# Fitting a Nanobody to a DUF721 Domain-Containing Protein

A tryptophan, with its broad indole ring, lay on a helix of the target, a DUF721 domain-containing protein from Spirochaetia. Isoleucine and methionine followed it along the helix, while nearby loops carried arginine, histidine and aspartate.

Target sequence: MKDKKPRLCKEGEPLEGRKVLDFVLRSLDIRTDNPKAAIGFEWQKIIGNRLYPHVKIVEIKGTTLVLRADHPSWAQIALMQQKKILALITKKYPSLGIKSIQMLSS

Starting nanobody, 118 residues: QVKLEESGGGLVQAGGSLRLSCAASGSISSIFDVGWFRQAPGKEREFVADINMRDGTTYYADSVKGRFTIYRDNYKNTVYLQMNSLKPEDTAVYYCNALLASTGDEYWGQGTQVTVSS

A model of the two together, with the target as the first chain:
Amino acid sequence: MKDKKPRLCKEGEPLEGRKVLDFVLRSLDIRTDNPKAAIGFEWQKIIGNRLYPHVKIVEIKGTTLVLRADHPSWAQIALMQQKKILALITKKYPSLGIKSIQMLSS
Amino acid sequence: QVKLEESGGGLVQAGGSLRLSCAASGSISSIFDVGWFRQAPGKEREFVADINMRDGTTYYADSVKGRFTIYRDNYKNTVYLQMNSLKPEDTAVYYCNALLASTGDEYWGQGTQVTVSS
Repeated sequence: MKDKKPRLCKEGEPLEGRKVLDFVLRSLDIRTDNPKAAIGFEWQKIIGNRLYPHVKIVEIKGTTLVLRADHPSWAQIALMQQKKILALITKKYPSLGIKSIQMLSS
Repeated sequence: QVKLEESGGGLVQAGGSLRLSCAASGSISSIFDVGWFRQAPGKEREFVADINMRDGTTYYADSVKGRFTIYRDNYKNTVYLQMNSLKPEDTAVYYCNALLASTGDEYWGQGTQVTVSS
């Protein structure tokens, strides 16, 4: 996806509606090295509706996605699904190179 | 197997109140968390509130904080959602959901309609 940046910023308007935010996020990730924003945009779909209110992205450190849960029980459930979560991230964002999850709990 | 039955929905004027009930039956001792979700026509199902069945910890979506209260009745295996200061944007089908700790399996009720008129 090597379209020129002028399309992203020109007049601030309309790429096709369903792709506007995706295109902006991909452009920012490539140029700004902001992989947290890319995963953050789709975090609810990646982590699932039950975990989403309770498990937040803290940061990405190298190849490690750092998460925080608001309760130890939610941390445990997220870790039980760790392979599923990593598989989804690797499939959708292979260029980020995420290989592991570190879970922080409150 | 866990079976959930919602009740308490209905039509109410803006500013009014309703209490939803979620009665659980079956293998209920393994339930970790009970939550409420809602779905308006043409929208995705969204989280409203949940309660940890082991320690009573509650969590609310920002859109309902201060207006809705989730609580349980230990003797009836029932979780309630008290909805106050209702707004037309609260209109939706409300679904109860139970999450089992050991498997991560979830069970859904059939839903109860809440309609808030202005």

All structures and binding outcomes described here were computed, and none came from an assay. Residues are numbered sequentially along each chain, without an antibody numbering scheme. Each candidate was made from, and compared with, the best design so far, called the working design.

## The margins of CDR2 and CDR3

For D55L, the model reported about the same binding as for the starting nanobody, which had no reliable placement on the target. The leucine that replaced this CDR2 aspartate only grazed target His71, apparently burying little of its nonpolar surface. Asp55 was retained.

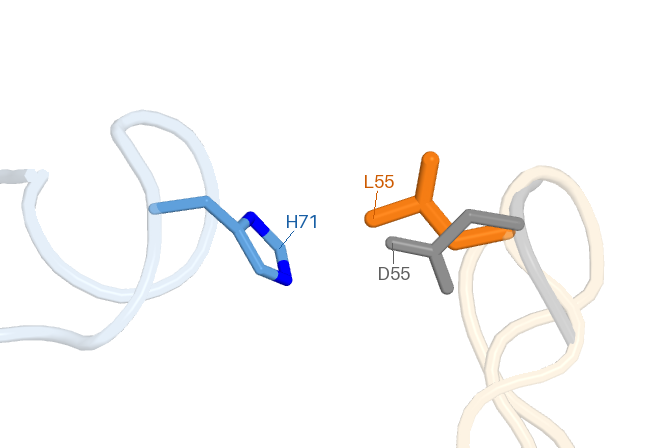
D55L near target His71, with the old binder laid onto the new pose, the old side chain in gray, the new one in orange and target residues in blue. Each close-up shows one of several predicted models, with close polar atoms joined by dashes; the text counts only contacts that most of the models share.

When the binder carried G104A, its predicted affinity rose. The CDR3 alanine made only glancing contact with target Ile77, Met80 and Gln81, which hardly explained the gain. Because alanine allows fewer backbone conformations than glycine, it may have steadied the loop. This candidate became the working design.

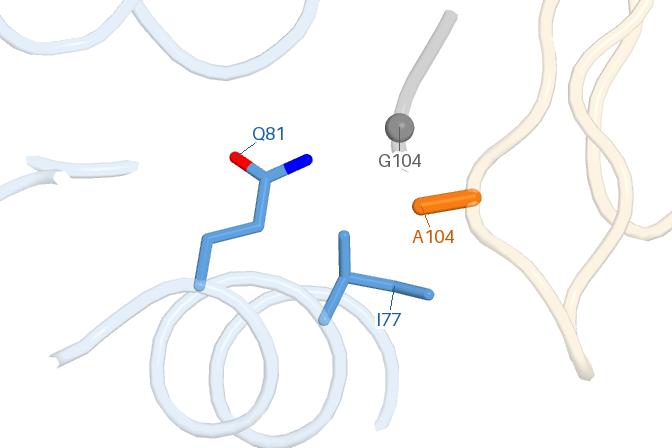
G104A beside target Ile77 and Gln81.

## CDR1 and the surface around target Trp74

Introducing D33S raised the modelled affinity. In CDR1, Asp33 had formed a salt bridge and a backbone hydrogen bond with target Arg50 while resting against target Trp74. Serine gave up the salt bridge but still hydrogen-bonded to the arginine and met the indole. A small, neutral side chain may have been easier to bury beside that ring than a carboxylate. D33S was carried forward.

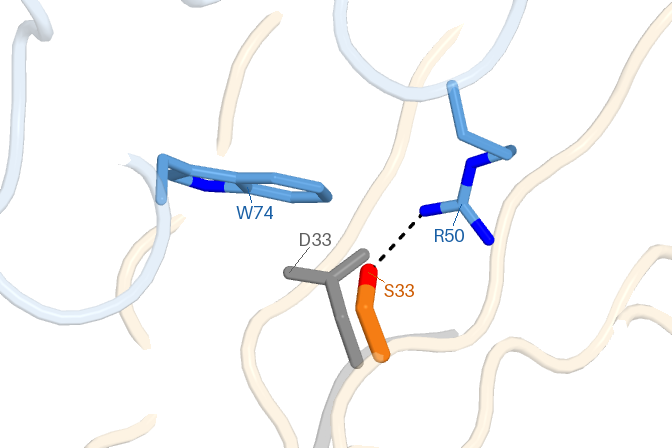
D33S with target Arg50 and Trp74.

Variant F32K/Y59F showed a large loss in computed affinity. Binder Phe32 had covered target Ser73, Trp74 and Ile77, while Tyr59 in CDR2 had lain against target Pro53 and His54, hydrogen-bonding to the proline's backbone. The candidate could no longer be placed with confidence. A charge facing a largely nonpolar patch, the missing tyrosine hydroxyl, or both could have been responsible, and neither substitution was kept.

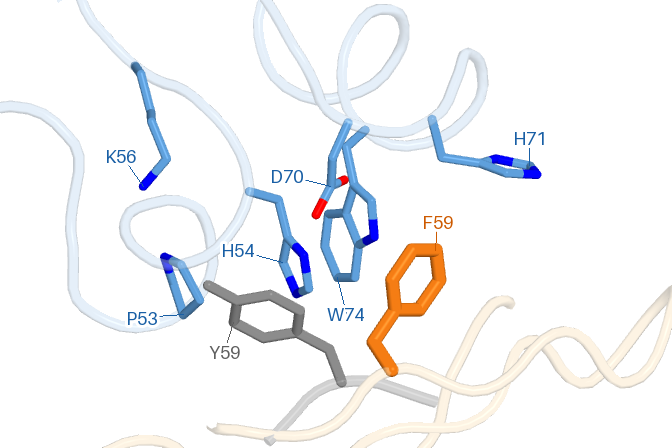
Y59F among target Pro53, His54, Lys56, Asp70, His71 and Trp74.

F32L could be called a winner for predicted binding, by a wide margin. Leucine preserved the contacts with target Ser73 and Ile77 but relinquished Trp74. Elsewhere, binder Asn52 gained a hydrogen bond to target Ser73, binder Thr57 met target His71, and binder Leu99 reached target Ile77. The smaller hydrophobic residue seemed to let the neighboring loops settle closer, and it entered the working design.

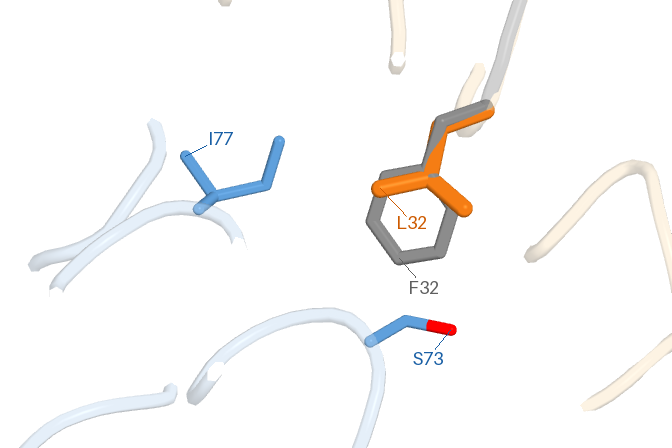
F32L with target Ser73 and Ile77, the old binder laid onto the new pose.

## CDR3 and its neighbors along the target helix

With L99K in place, modelled engagement of the target was far worse. Leu99 in CDR3 had nestled against target Trp74 and Ile77, whereas the lysine candidate had no dependable bound arrangement. The cost of stripping water from a charged amine at this hydrophobic surface was a plausible cause. Leucine stayed.

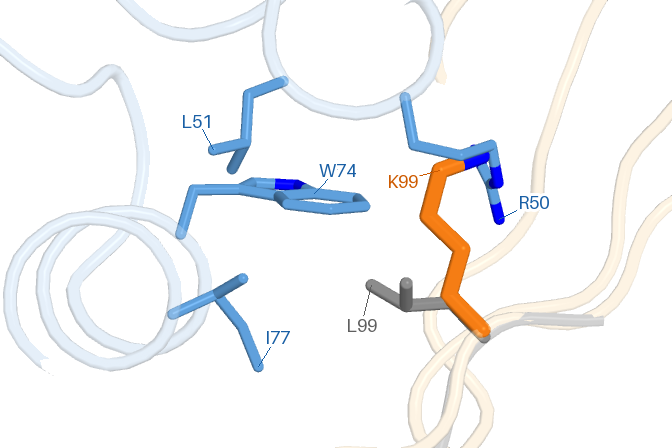
L99K laid onto the earlier design's pose, with target Arg50, Leu51, Trp74 and Ile77.

For A101R/T103G, the model indicated severely impaired binding. In CDR3, Ala101 had brushed target Ile77 and Met80, and Thr103 had brushed the same methionine. The arginine only skimmed Ile77, while the glycine made a backbone hydrogen bond to target Gln81. Binder Tyr59 traded target Pro53 for Asp70, binder Asn52 lost its bond to target Ser73, and binder Leu99 left target Ile77. The interface appeared to have shifted unfavorably, and the pair was discarded.

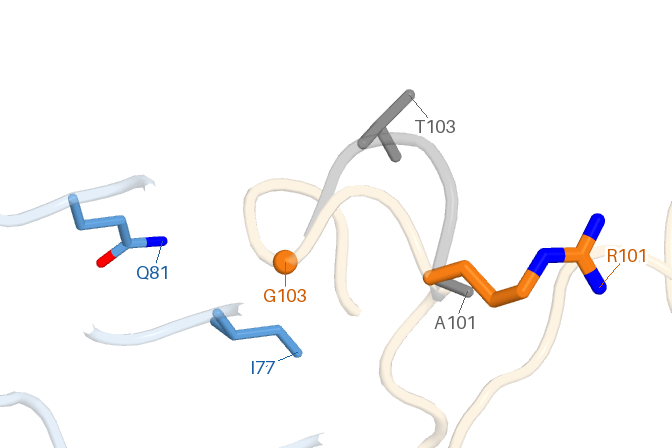
A101R/T103G with target Ile77 and Gln81, the old binder laid onto the new pose.

When the binder carried L32I/A101P, its expected affinity fell sharply. Binder Ile32 held target Ile77 but lost Ser73, and binder Pro101 lightly touched target Met80 and Gln81. Binder Leu99 and Ala104 both lost their packing against target Ile77. Isoleucine's branching or proline's constrained backbone might have disturbed the loops, but their effects could not be separated. Neither was adopted.

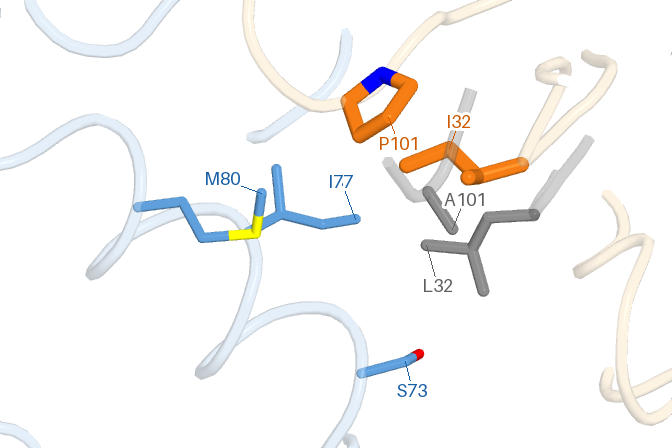
L32I/A101P with target Ser73, Ile77 and Met80.

Introducing S33T in CDR1 greatly lowered the predicted affinity. Threonine, like serine, hydrogen-bonded to target Arg50 and lay against Trp74, but it lacked the additional backbone hydrogen bond to Arg50 that binder Ser33 made in the working design. Taken with the aspartate result, this suggested a tight space with little room for an extra methyl group. Serine remained.

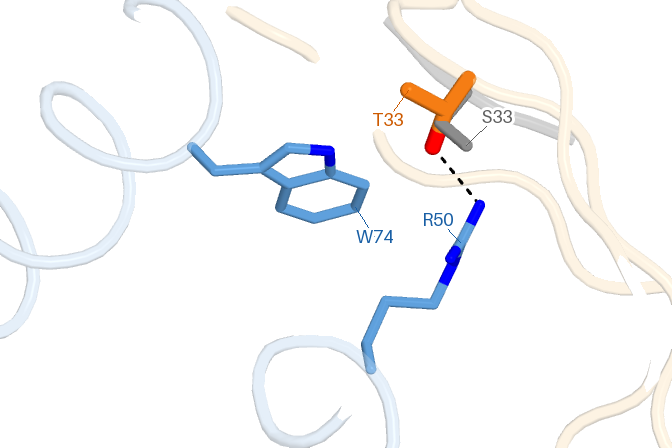
S33T beside target Arg50 and Trp74.

Variant S102L showed essentially no change in computed affinity. Both serine and leucine at this CDR3 position only grazed target Met80, so the added hydrophobic bulk probably went unburied. The substitution was set aside.

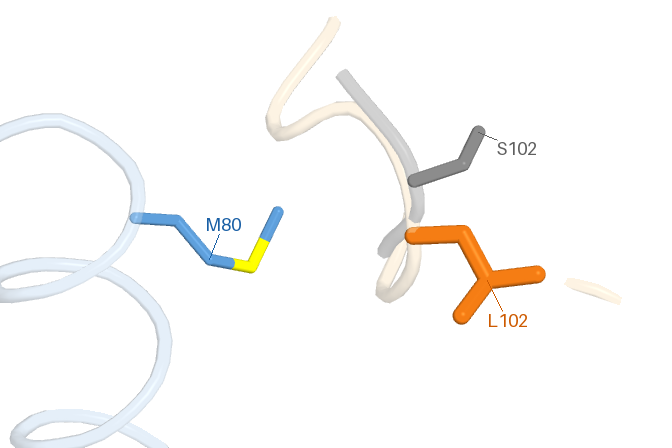
S102L near target Met80.

V34Y could be called neutral for predicted binding. This CDR1 residue was at the fringe of target Arg50 whether it was valine or tyrosine, so the aromatic ring found no new partner. Binder Ala104 lost its packing against target Ile77 at no evident cost. Valine was retained.

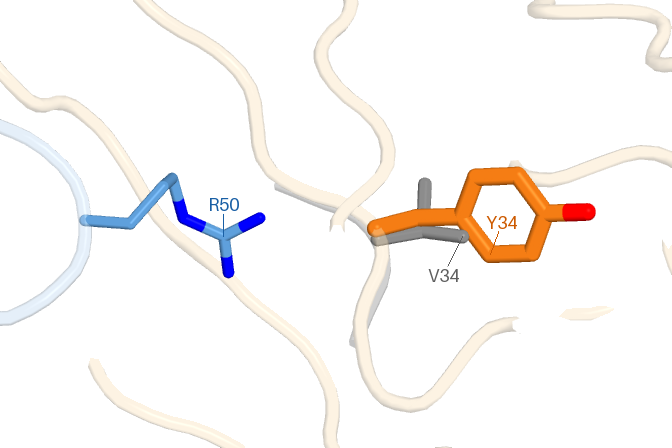
V34Y near target Arg50.

With Y59H/A101W in place, the target was predicted to be engaged less well than by the working design. Binder His59 kept the tyrosine's contact with target His54 but lost Pro53. Binder Trp101, despite its size, merely skirted target Gln76, Ile77 and Met80. Lost packing may have gone uncompensated, although neither substitution was tested alone. Both were dropped.

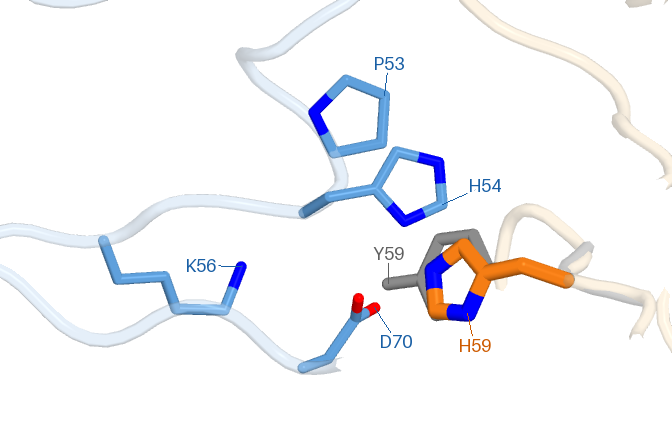
Y59H with target Pro53, His54, Lys56 and Asp70.

For L99I, the model returned impaired binding. The CDR3 leucine had spanned target Trp74 and Ile77, whereas isoleucine lay against target Arg50 and Trp74. Since the two isomers are similarly hydrophobic, shape was the likely difference, with branching nearer the backbone costing the reach to Ile77. Leu99 was kept.

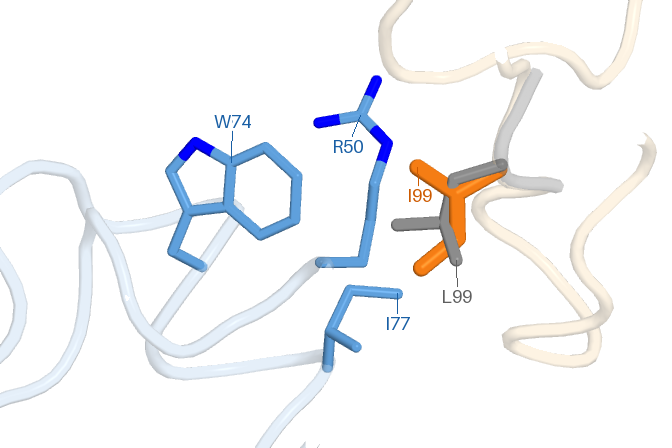
L99I among target Arg50, Trp74 and Ile77.

## CDR2, the target loops and the interface rim

When the binder carried N52L/Y59K, its predicted affinity rose. In CDR2, Leu52 exchanged the asparagine's hydrogen bond to target Ser73 for packing against target His71, Ser73 and Trp74. Binder Lys59 preserved the tyrosine's contacts with target Pro53 and His54, including the backbone hydrogen bond, and added a salt bridge to target Asp70. Lysine can serve both purposes because its charge sits at the end of a long hydrocarbon chain. Binder Asp50 also settled against target His54. Either substitution might have supplied the gain, and both joined the working design.

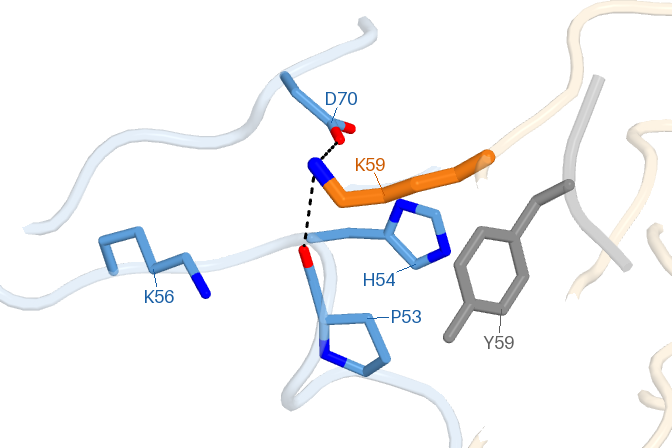
Y59K with target Pro53, His54, Lys56 and Asp70.

Introducing L52I left the modelled affinity about level. Isoleucine retained target His71 and Trp74 but lost Ser73, and binder Asp50 lost its packing against target His54. In possible compensation, binder Leu32 met target Trp74 and binder Ala104 regained target Ile77. Leu52 stayed.

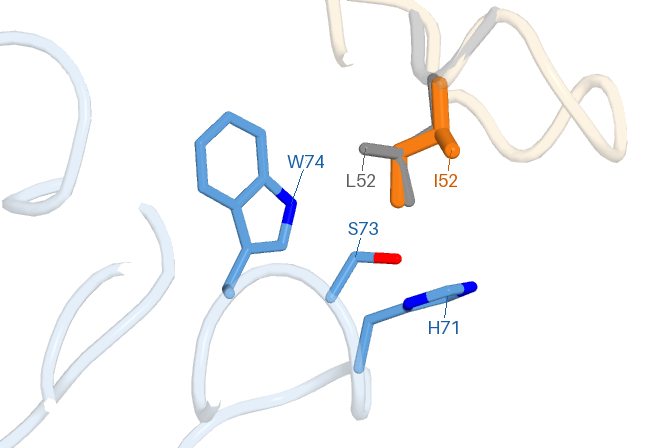
L52I with target His71, Ser73 and Trp74.

Variant A101E showed no appreciable change in predicted affinity. The CDR3 glutamate added a faint contact with target Gln76 to alanine's equally faint ones with Ile77 and Met80. Its charge presumably remained in water at the rim, and it was not carried forward.

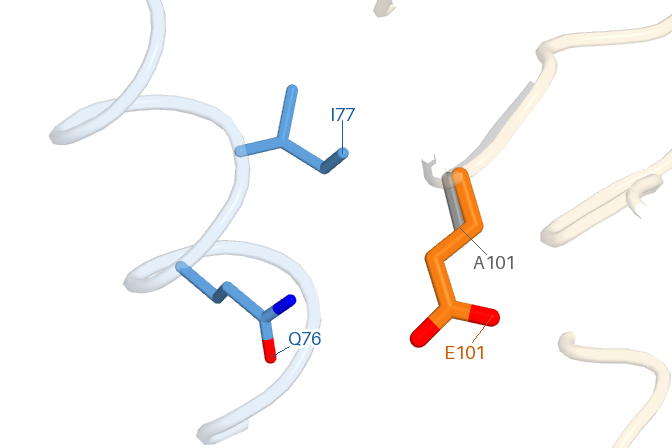
A101E near target Gln76 and Ile77.

G35A counted as neutral for computed binding. The new methyl group in CDR1 rested on target Arg50, which glycine had scarcely reached, but binder Asp50 lost its packing against target His54. The two changes may have cancelled, and glycine was retained.

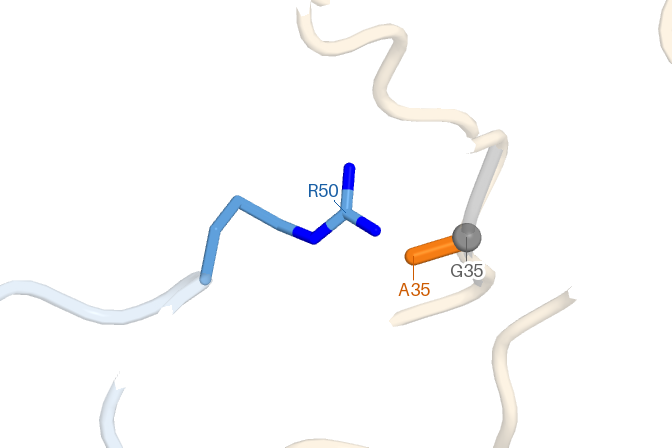
G35A beside target Arg50.

With D50L in place, predicted engagement of the target was far worse. Binder Asp50 in CDR2 had formed a salt bridge with target Arg50 and had both hydrogen-bonded to and packed against target His54. Leucine could supply neither polar interaction, which probably explained why no reliable complex emerged. Aspartate remained.

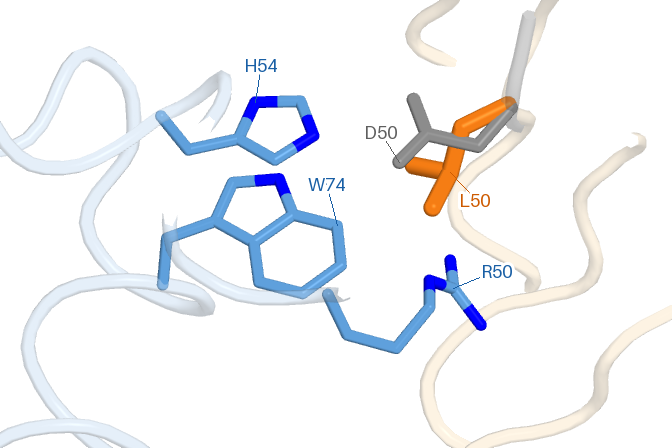
D50L laid onto the earlier design's pose, with target Arg50, His54 and Trp74.

## The interface as a whole

The best design carried F32L/D33S/N52L/Y59K/G104A. It was predicted to bind far better than the starting nanobody, and its interface was modelled with confidence.

Final sequence: QVKLEESGGGLVQAGGSLRLSCAASGSISSILSVGWFRQAPGKEREFVADILMRDGTTKYADSVKGRFTIYRDNYKNTVYLQMNSLKPEDTAVYYCNALLASTADEYWGQGTQVTVSS

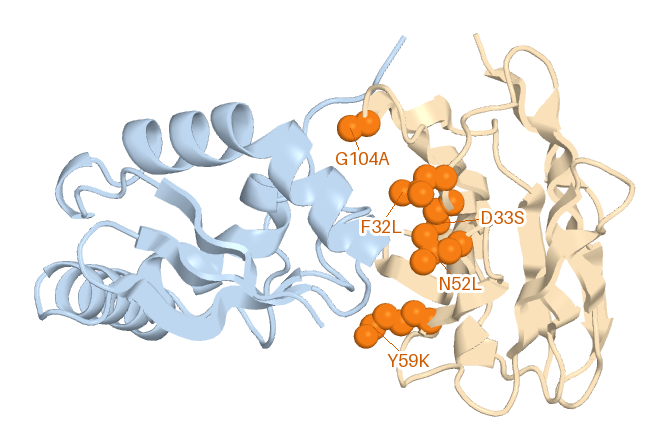
The final complex, with the target in pale blue, the binder in pale orange and side chains that differ from the start as orange spheres.

The predictions favored a binder that gave target Arg50 polar partners: a carboxylate at binder position 50 and a small serine at 33. Binder Asn97 also hydrogen-bonded to this arginine, and binder Phe37 and Glu106 lay against it, though these positions were never varied.

Around target Trp74 and Ile77, the models preferred medium-sized aliphatic side chains, with leucine at binder positions 32, 52 and 99. Isoleucine served about as well at 52 but less well at 99, and alanine was preferred to glycine at 104. Lysine at binder position 59, favored in combination with Leu52, linked target Pro53 and His54 with Asp70.

Larger side chains at binder positions 34, 35, 101 and 102 brought no predicted benefit. The changes the predictions most clearly advised against were placing lysine at 99, crowding 33 with threonine, and replacing the aspartate at 50 with a nonpolar side chain.